# A nanobody against a Brevibacillus pentapeptide repeat protein

The target is a pentapeptide repeat-containing protein from Brevibacillus, possibly just one domain of it. Its site is a stretch of loops mixing hydrophobic and charged side chains.

Target sequence: MDELHRVPGLLGVQFAYADLEGADFRHSRLYHANFHGANMRNAVFFEKDRERFALSVAQRQQIEWKTE

Starting nanobody, numbered sequentially along the chain: DVQLVESGGGSVQAGGSLRLSCAASGKTDSILIMGWFRQAPGKEREGVAAGVRGARYRYYADSVKGRFTVSLDNAENTVYLQMNSLKPEDTALYYCAALDKGSRSSPFTIKFDYWGQGTQVTVSS

Computed backbone of the complex, before any changes:
Amino acid sequence: MDELHRVPGLLGVQFAYADLEGADFRHSRLYHANFHGANMRNAVFFEKDRERFALSVAQRQQIEWKTE
Amino acid sequence: DVQLVESGGGSVQAGGSLRLSCAASGKTDSILIMGWFRQAPGKEREGVAAGVRGARYRYYADSVKGRFTVSLDNAENTVYLQMNSLKPEDTALYYCAALDKGSRSSPFTIKFDYWGQGTQVTVSS
């Protein structure tokens, strides 16, 4: 069973340079995801998670931060 | 939980096309990624294509780039795989899979949370 749940490294660790515009990361716990160079325009995060994800200053300025 | 049901598999001649569908039901609001994996007999399961809900990002394995297209519907509850220019080496059991927003990951791996039963694609020469 464990082998059926293995994630190829291609999806789970690499959002580098991905176009994540509009993606909703509220309630996400993917704190180790690689966002290097990704387009985060209008991506949605909770304000409480502002420092929990590995995001650049520029990316944080792109993001729609929500309370809750 | 989430249930995933694939459809659209079948037999086709090399050069042909097939379109796979996967419908998600249950608590689908928590799904972040939907995608397709495949496993040929005697081989390890490999990622084929995936999409992020609400975003334009799409992933494709090098072996399928330019031939396969993954898409999601507006509700993001159904993922499709359009497979064109099919080759005998595309023969495999194709699985739909979904990643829950709440999953934890390392920088090197993500574990998909939900899996379908698979649909067979057979490409003859």
């Amino acid at each position: 069973m464990d082998e059926l749940h293995r994630v190829p490294g291609l999806l789970g660790v690499q959002f580098a340079y991905a176009d994540l515009e509009g993606a909703d990361f509220r309630h996400s716990r993917l704190y180790h995801a690689n966002f290097h160079g990704a387009n985060m325009r209008n991506a949605v995060f909770f304000e409480k998670d502002r420092e929990r994800f590995a995001l650049s200053v520029a990316q944080r300025q792109q993001i729609e931060w929500k309370t809750e | 939980d989430v249930q995933l049901v694939e459809s659209g598999g079948g037999s086709v001649q090399a050069g042909g096309s097939l379109r796979l569908s996967c419908a998600a039901s249950g608590k689908t609001d928590s799904i972040l990624i939907m995608g397709w994996f495949r496993q040929a007999p005697g081989k390890e399961r490999e990622g084929v294509a995936a999409g992020v809900r609400g975003a334009r990002y799409r992933y494709y394995a090098d072996s399928v780039k330019g031939r396969f297209t993954v898409s999601l519907d507006n509700a993001e509850n159904t993922v499709y795989l359009q497979m064109n220019s099919l080759k005998p080496e595309d023969t495999a059991l194709y699985y739909c899979a979904a990643l829950d927003k709440g999953s934890r990951s390392s920088p090197f791996t993500i574990k998909f949370d939900y899996w379908g039963q698979g649909t067979q694609v057979t490409v003859s020469s």

Initially, the binder's CDR1 and CDR2 rest on target Leu10, Phe15, Leu20 and Phe25, while CDR3 reaches from Asp24 to His32. This design is the first lead. All structures and outcomes here are computational predictions, untested by experiment.

## 1. Candidate K111H

Binder Lys111, in CDR3, has no steady target contact. The predicted binding call for K111H is no real change, so the lead stands. Histidine grazes target Asp2 and Leu4, and binder Leu99 gains contact with target Leu30, to no evident benefit.

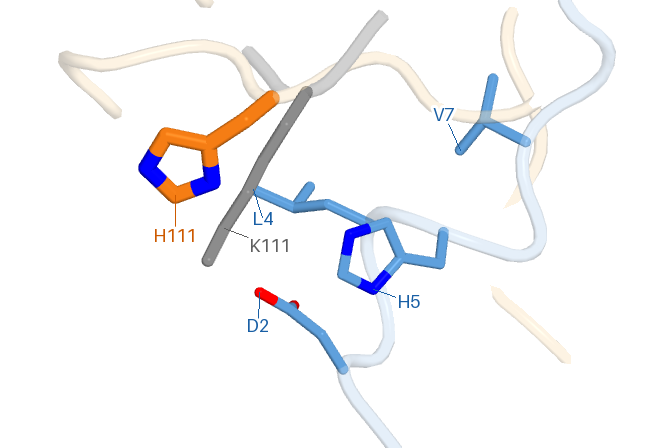
K111H near target Asp2, Leu4, His5 and Val7, with the old side chain gray, the new one orange and target residues blue. Throughout, dashed lines are the polar contacts of just the one model drawn; the text goes by what most predictions agree on, which may be fewer bonds.

## 2. Candidate Y59D

Binder Tyr59, in CDR2, packs against target Leu10. With Y59D, the target is predicted to find a tighter partner, which becomes the current lead.

Aspartate touches target Gly9 and Leu10 and hydrogen-bonds to the Leu10 backbone. The pose shifts, bringing binder Ala50, Val52 and Tyr57 onto Leu10, although Tyr57 loses its backbone bond to target Asp19 and binder Pro107 leaves target His32. A short hydrogen-bond acceptor probably lets its neighbours close around the leucine.

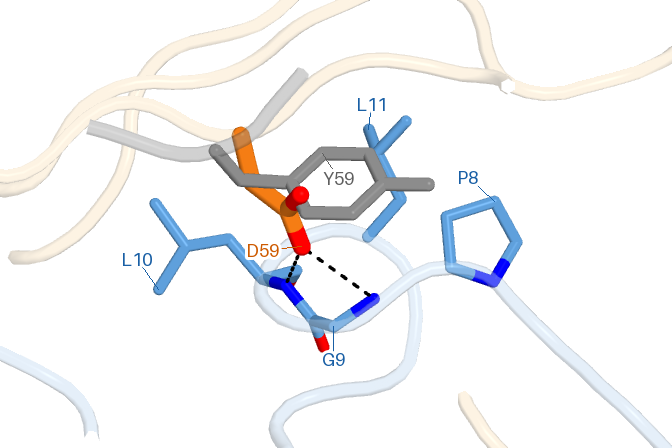
Y59D beside target Pro8, Gly9, Leu10 and Leu11.

## 3. Candidate Y57R

Binder Tyr57, in CDR2, lies against target Leu10, Ala18 and Asp19. Predicted affinity for Y57R is far lower than the current lead's, and no reliable pose emerges. Arginine could in principle pair with Asp19, but the ring's broad packing surface seems to matter more.

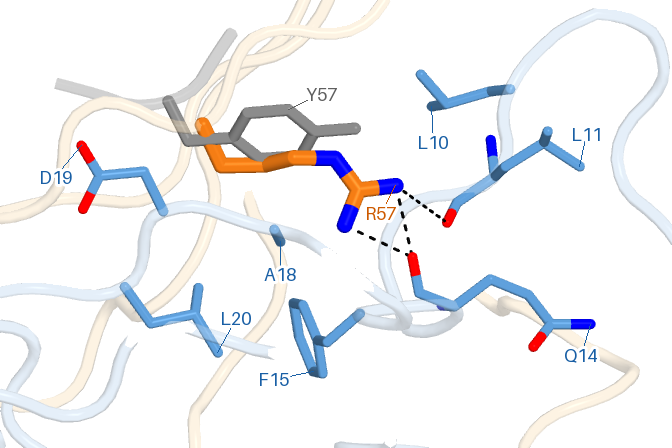
Y57R among target Leu10, Phe15, Ala18, Asp19 and Leu20.

## 4. Candidate G54V

Binder Gly54, in CDR2, skims target Glu21, Gly22 and Ala23. The binder bearing G54V is predicted to stick less well than the current lead.

Valine packs against target Gly22, and binder Tyr57 regains its bond to Asp19. Binder Lys101 exchanges a hydrogen bond to the target's Asp24 backbone for one to Arg26. These contacts do not explain the loss; the loop may need glycine's flexibility.

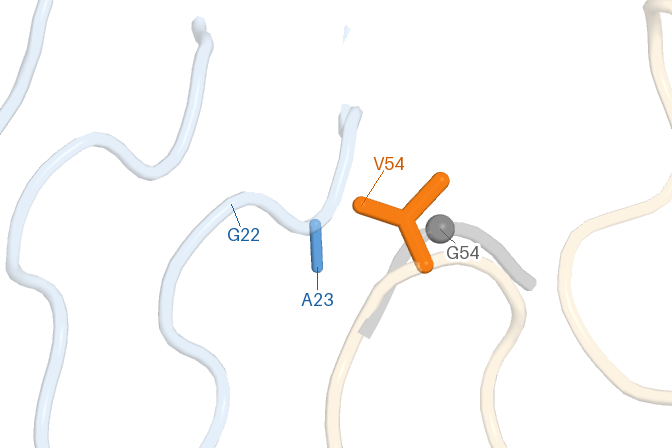
G54V beside target Gly22 and Ala23.

## 5. Candidate D29S/D59Y/P107E

Binder Asp29 (CDR1) and Pro107 (CDR3) lack steady target contacts, while Asp59 touches target Gly9 and bonds to Leu10. The predicted call for D29S/D59Y/P107E is a loss, and the binding geometry is uncertain. Undoing Y59D is a plausible cause, though the other mutations may contribute.

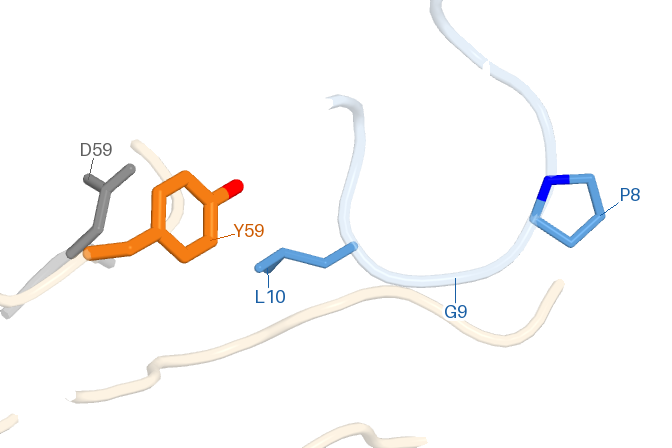
D59Y beside target Pro8, Gly9 and Leu10.

## 6. Candidate G54H/R104W/S105L

Binder Gly54 skims target Glu21 to Ala23; in CDR3, Arg104 lies against target Arg29 and Ser105 brushes Leu30. With G54H/R104W/S105L, the target is expected to find a looser partner. No dependable pose results. The added bulk may crowd the interface, but no single mutation can be blamed.

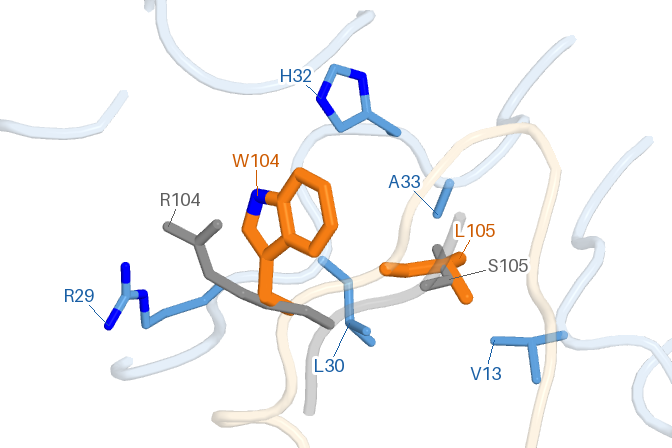
R104W and S105L near target Arg29, Leu30, His32 and Ala33.

## 7. Candidate R104Y

Binder Arg104 presses against target Arg29, placing two positive charges together. Predicted affinity for R104Y is higher, making it the current lead.

Tyrosine only grazes target Arg29 and His32, so relief of repulsion is the likelier benefit. Binder Ser105 now packs against target Leu30 and bonds to the His32 backbone, and binder Lys101 bonds to the Arg26 backbone. Binder Ile110 loses contact with target Gly12.

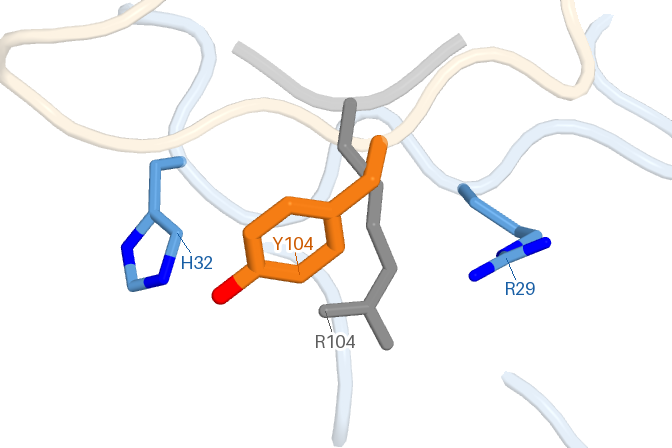
R104Y beside target Arg29 and His32.

## 8. Candidate L32I/S105T/P107Y

Binder Leu32, in CDR1, contacts target Phe25. Binder Ser105 touches target Leu30 and bonds to the Tyr31 and His32 backbone, while binder Pro107 rests on His32. The binder bearing L32I/S105T/P107Y is predicted to stick far worse than the current lead.

The model cannot place it reliably. Even conservative branching might disturb close-fitting contacts, as might losing proline's rigidity, but these effects cannot be separated.

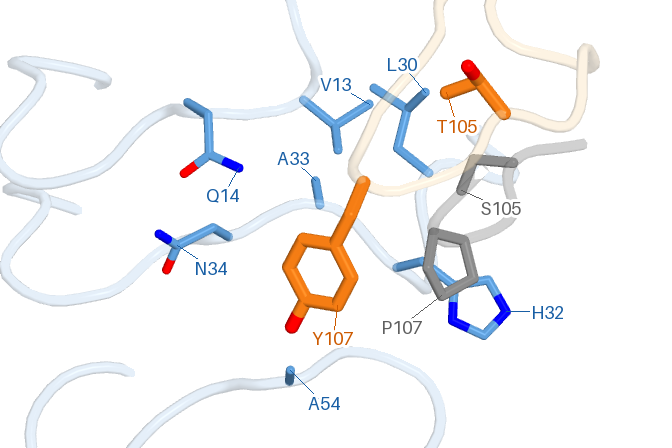
S105T and P107Y near target Leu30, His32, Ala33 and Asn34.

## 9. Candidate A50F

Binder Ala50, in CDR2, sits against target Leu10 and Leu11. The predicted call for A50F is a loss.

Phenylalanine reaches target Val7 and Leu10, and the pose shifts. Binder Phe37 moves from target Leu11 to Val7, while binder Val52 and Tyr57 leave Leu10. The ring apparently pries open a cluster that alanine fits.

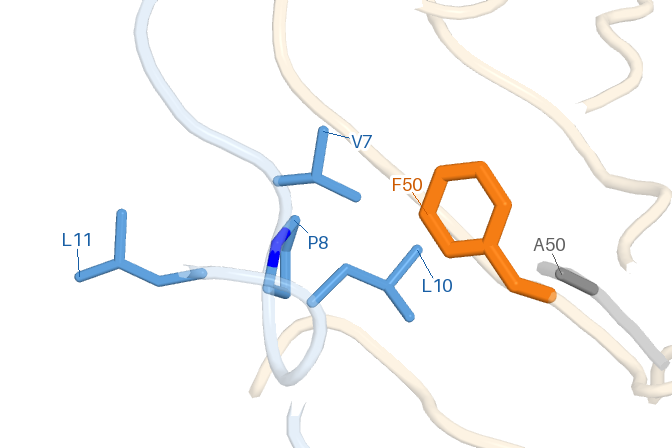
A50F among target Val7, Pro8, Leu10 and Leu11.

## 10. Candidate G54R/S106D/F108L

Binder Gly54 skims target Glu21 to Ala23; in CDR3, Ser106 brushes target His32 and Phe108 packs against Glu3. With G54R/S106D/F108L, the target is predicted to find a looser partner.

Arginine still only skims, aspartate finds no steady contact, and leucine grazes target Arg6 and Gln14. The binder shifts, gaining contacts with target Met1, Asp2 and Asp19, while its Val52, Leu99 and Ser105 lose target Leu10, Val13 and Leu30, respectively. Giving up that hydrophobic packing probably outweighs the gains.

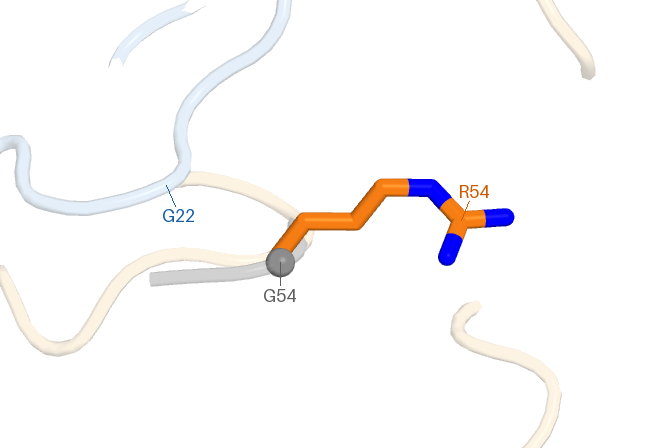
G54R beside target Gly22.

## 11. Candidate A55T

Binder Ala55, in CDR2, packs against target Leu20 and Ala23. Predicted affinity for A55T is far higher, and it becomes the current lead.

Threonine keeps the same partners, and binder Ala50 loses contact with target Leu11. A slightly larger side chain may fill the space better, but the contacts do not explain so large a gain.

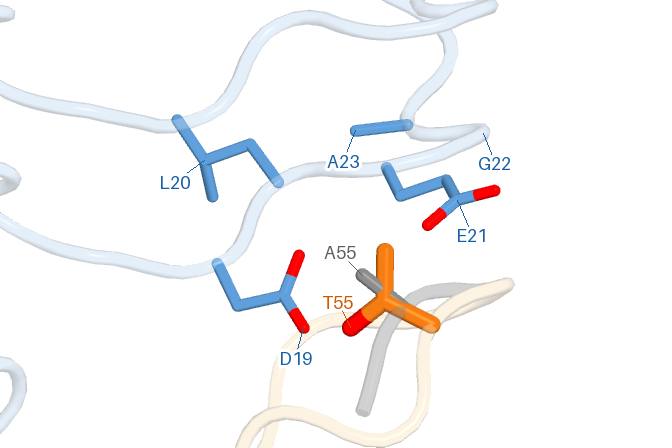
A55T beside target Asp19, Leu20, Glu21, Gly22 and Ala23.

## 12. Candidate F108Y

Binder Phe108 now only brushes target Glu3 and Arg6. The binder bearing F108Y is predicted to stick far worse than the current lead. It has no trustworthy pose, and those slight contacts do not explain why one added hydroxyl costs so much.

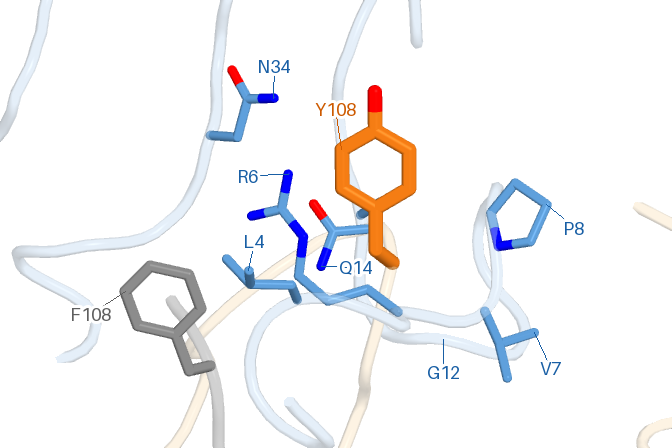
F108Y, laid onto the earlier design's pose, near target Leu4, Arg6, Gln14 and Asn34.

## 13. Candidate K101Y

Binder Lys101, in CDR3, forms a salt bridge with target Asp24 and bonds to the Asp24 and Arg26 backbone. It also packs against target Ser28, and its own backbone bonds to Ser28 and Arg29. The predicted call for K101Y is a large loss.

No convincing pose remains. Tyrosine cannot reproduce the charged amine that probably anchors this network.

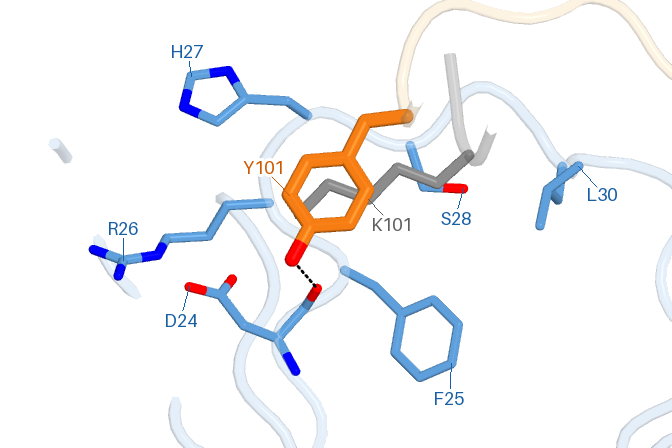
K101Y among target Asp24, Phe25, Arg26, His27 and Ser28.

## 14. Candidate R53I/F108Y/T109P

Binder Arg53 (CDR2) and Thr109 (CDR3) have no steady target contacts, and Phe108 brushes target Glu3 and Arg6. With R53I/F108Y/T109P, the target is predicted to find a tighter partner, which becomes the current lead.

Tyr108 packs against target Gln14, while Ile53 and Pro109 make no lasting contact. Since F108Y alone fares badly, one or both companions must matter. Proline may stiffen the loop and orient the ring, but that is untested.

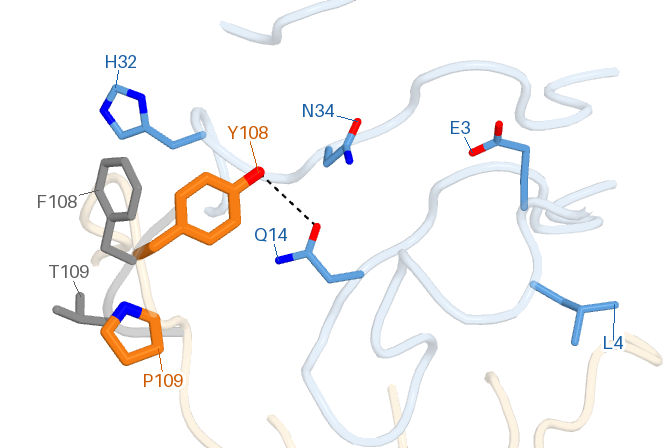
F108Y and T109P near target Glu3, Leu4, Gln14, His32 and Asn34.

## 15. Candidate K111S

Binder Lys111 still has no steady target partner. Predicted affinity for K111S is similar to that of the current lead, which stays. Serine finds no partner either, suggesting, as histidine does, that this position contributes little.

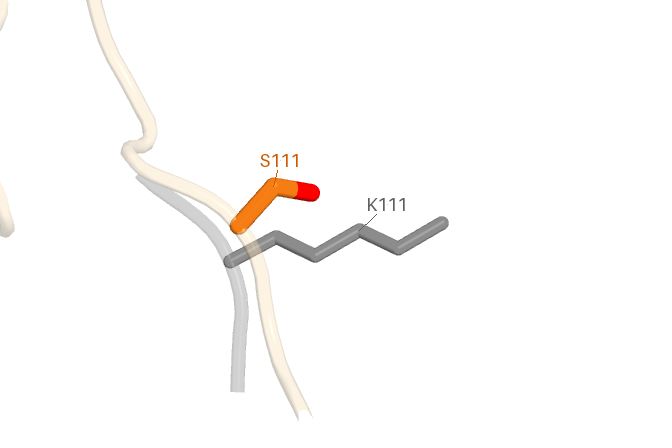
K111S, with no target residue close enough to draw.

## 16. Candidate D59L

Binder Asp59 packs against target Leu10 and bonds to its backbone. The binder bearing D59L is predicted to stick far worse than the current lead.

Leucine touches target Leu4 and Leu10, but its side chain cannot hydrogen-bond. The pose shifts, binder Phe37 leaves target Leu11, and binder Val52 and Tyr57 leave Leu10. As the comparison with tyrosine also suggests, aspartate's bond probably holds this cluster in register.

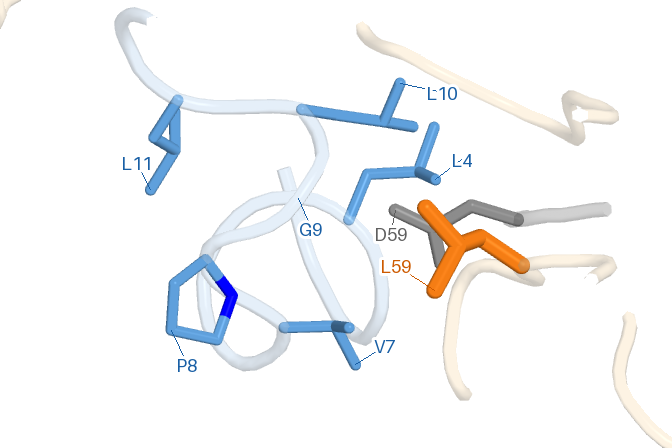
D59L near target Leu4, Val7, Gly9, Leu10 and Leu11.

## 17. Candidate L32I/G54F/F112S

Binder Leu32 contacts target Phe25, binder Gly54 skims Glu21 and Gly22, and binder Phe112, in CDR3, covers Leu11 and Val13. The predicted call for L32I/G54F/F112S is a large loss, with no credible pose. Serine would strip away hydrophobic cover, though either companion mutation could also be responsible.

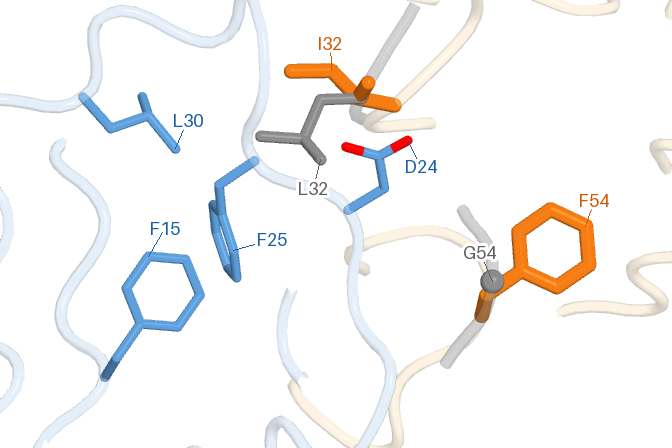
L32I and G54F near target Phe15, Asp24, Phe25 and Leu30.

## What the target favors

The best design carries R53I/A55T/Y59D/R104Y/F108Y/T109P. It is predicted to bind far better than the starting nanobody, with a confidently modelled interface.

Final sequence: DVQLVESGGGSVQAGGSLRLSCAASGKTDSILIMGWFRQAPGKEREGVAAGVIGTRYRDYADSVKGRFTVSLDNAENTVYLQMNSLKPEDTALYYCAALDKGSYSSPYPIKFDYWGQGTQVTVSS

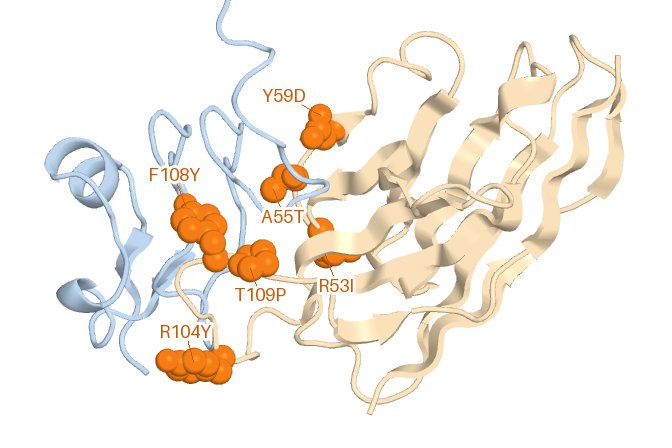
The final complex, with the target pale blue, the binder pale orange and side chains that differ from the start as orange spheres.

The predictions favor close packing around target Leu10 by binder Ile33, a small Ala50, Val52 and an aromatic Tyr57, with Asp59 bonding to the target backbone. Binder Thr55 suits target Leu20 and Ala23. Further hydrophobic cover comes from binder Leu32 on target Phe25, and from binder Phe37, Leu99, Ile110 and Phe112 around target Leu11 and Val13.

On the polar side, they favor binder Lys101 opposite target Asp24 and a neutral Tyr104 beside target Arg29. Binder Ser105 bonds to the target backbone at Arg29, Tyr31 and His32. Binder Tyr108 on target Gln14 is favored only in the company of Ile53 and Pro109, while position 111 tolerates both substitutions tried.

The predictions argue against bulk at binder position 50, positive charge at 104, and giving up Tyr57, Asp59 or Lys101. Gly54 is also best kept: every candidate replacing it fares worse, although only valine is tried alone.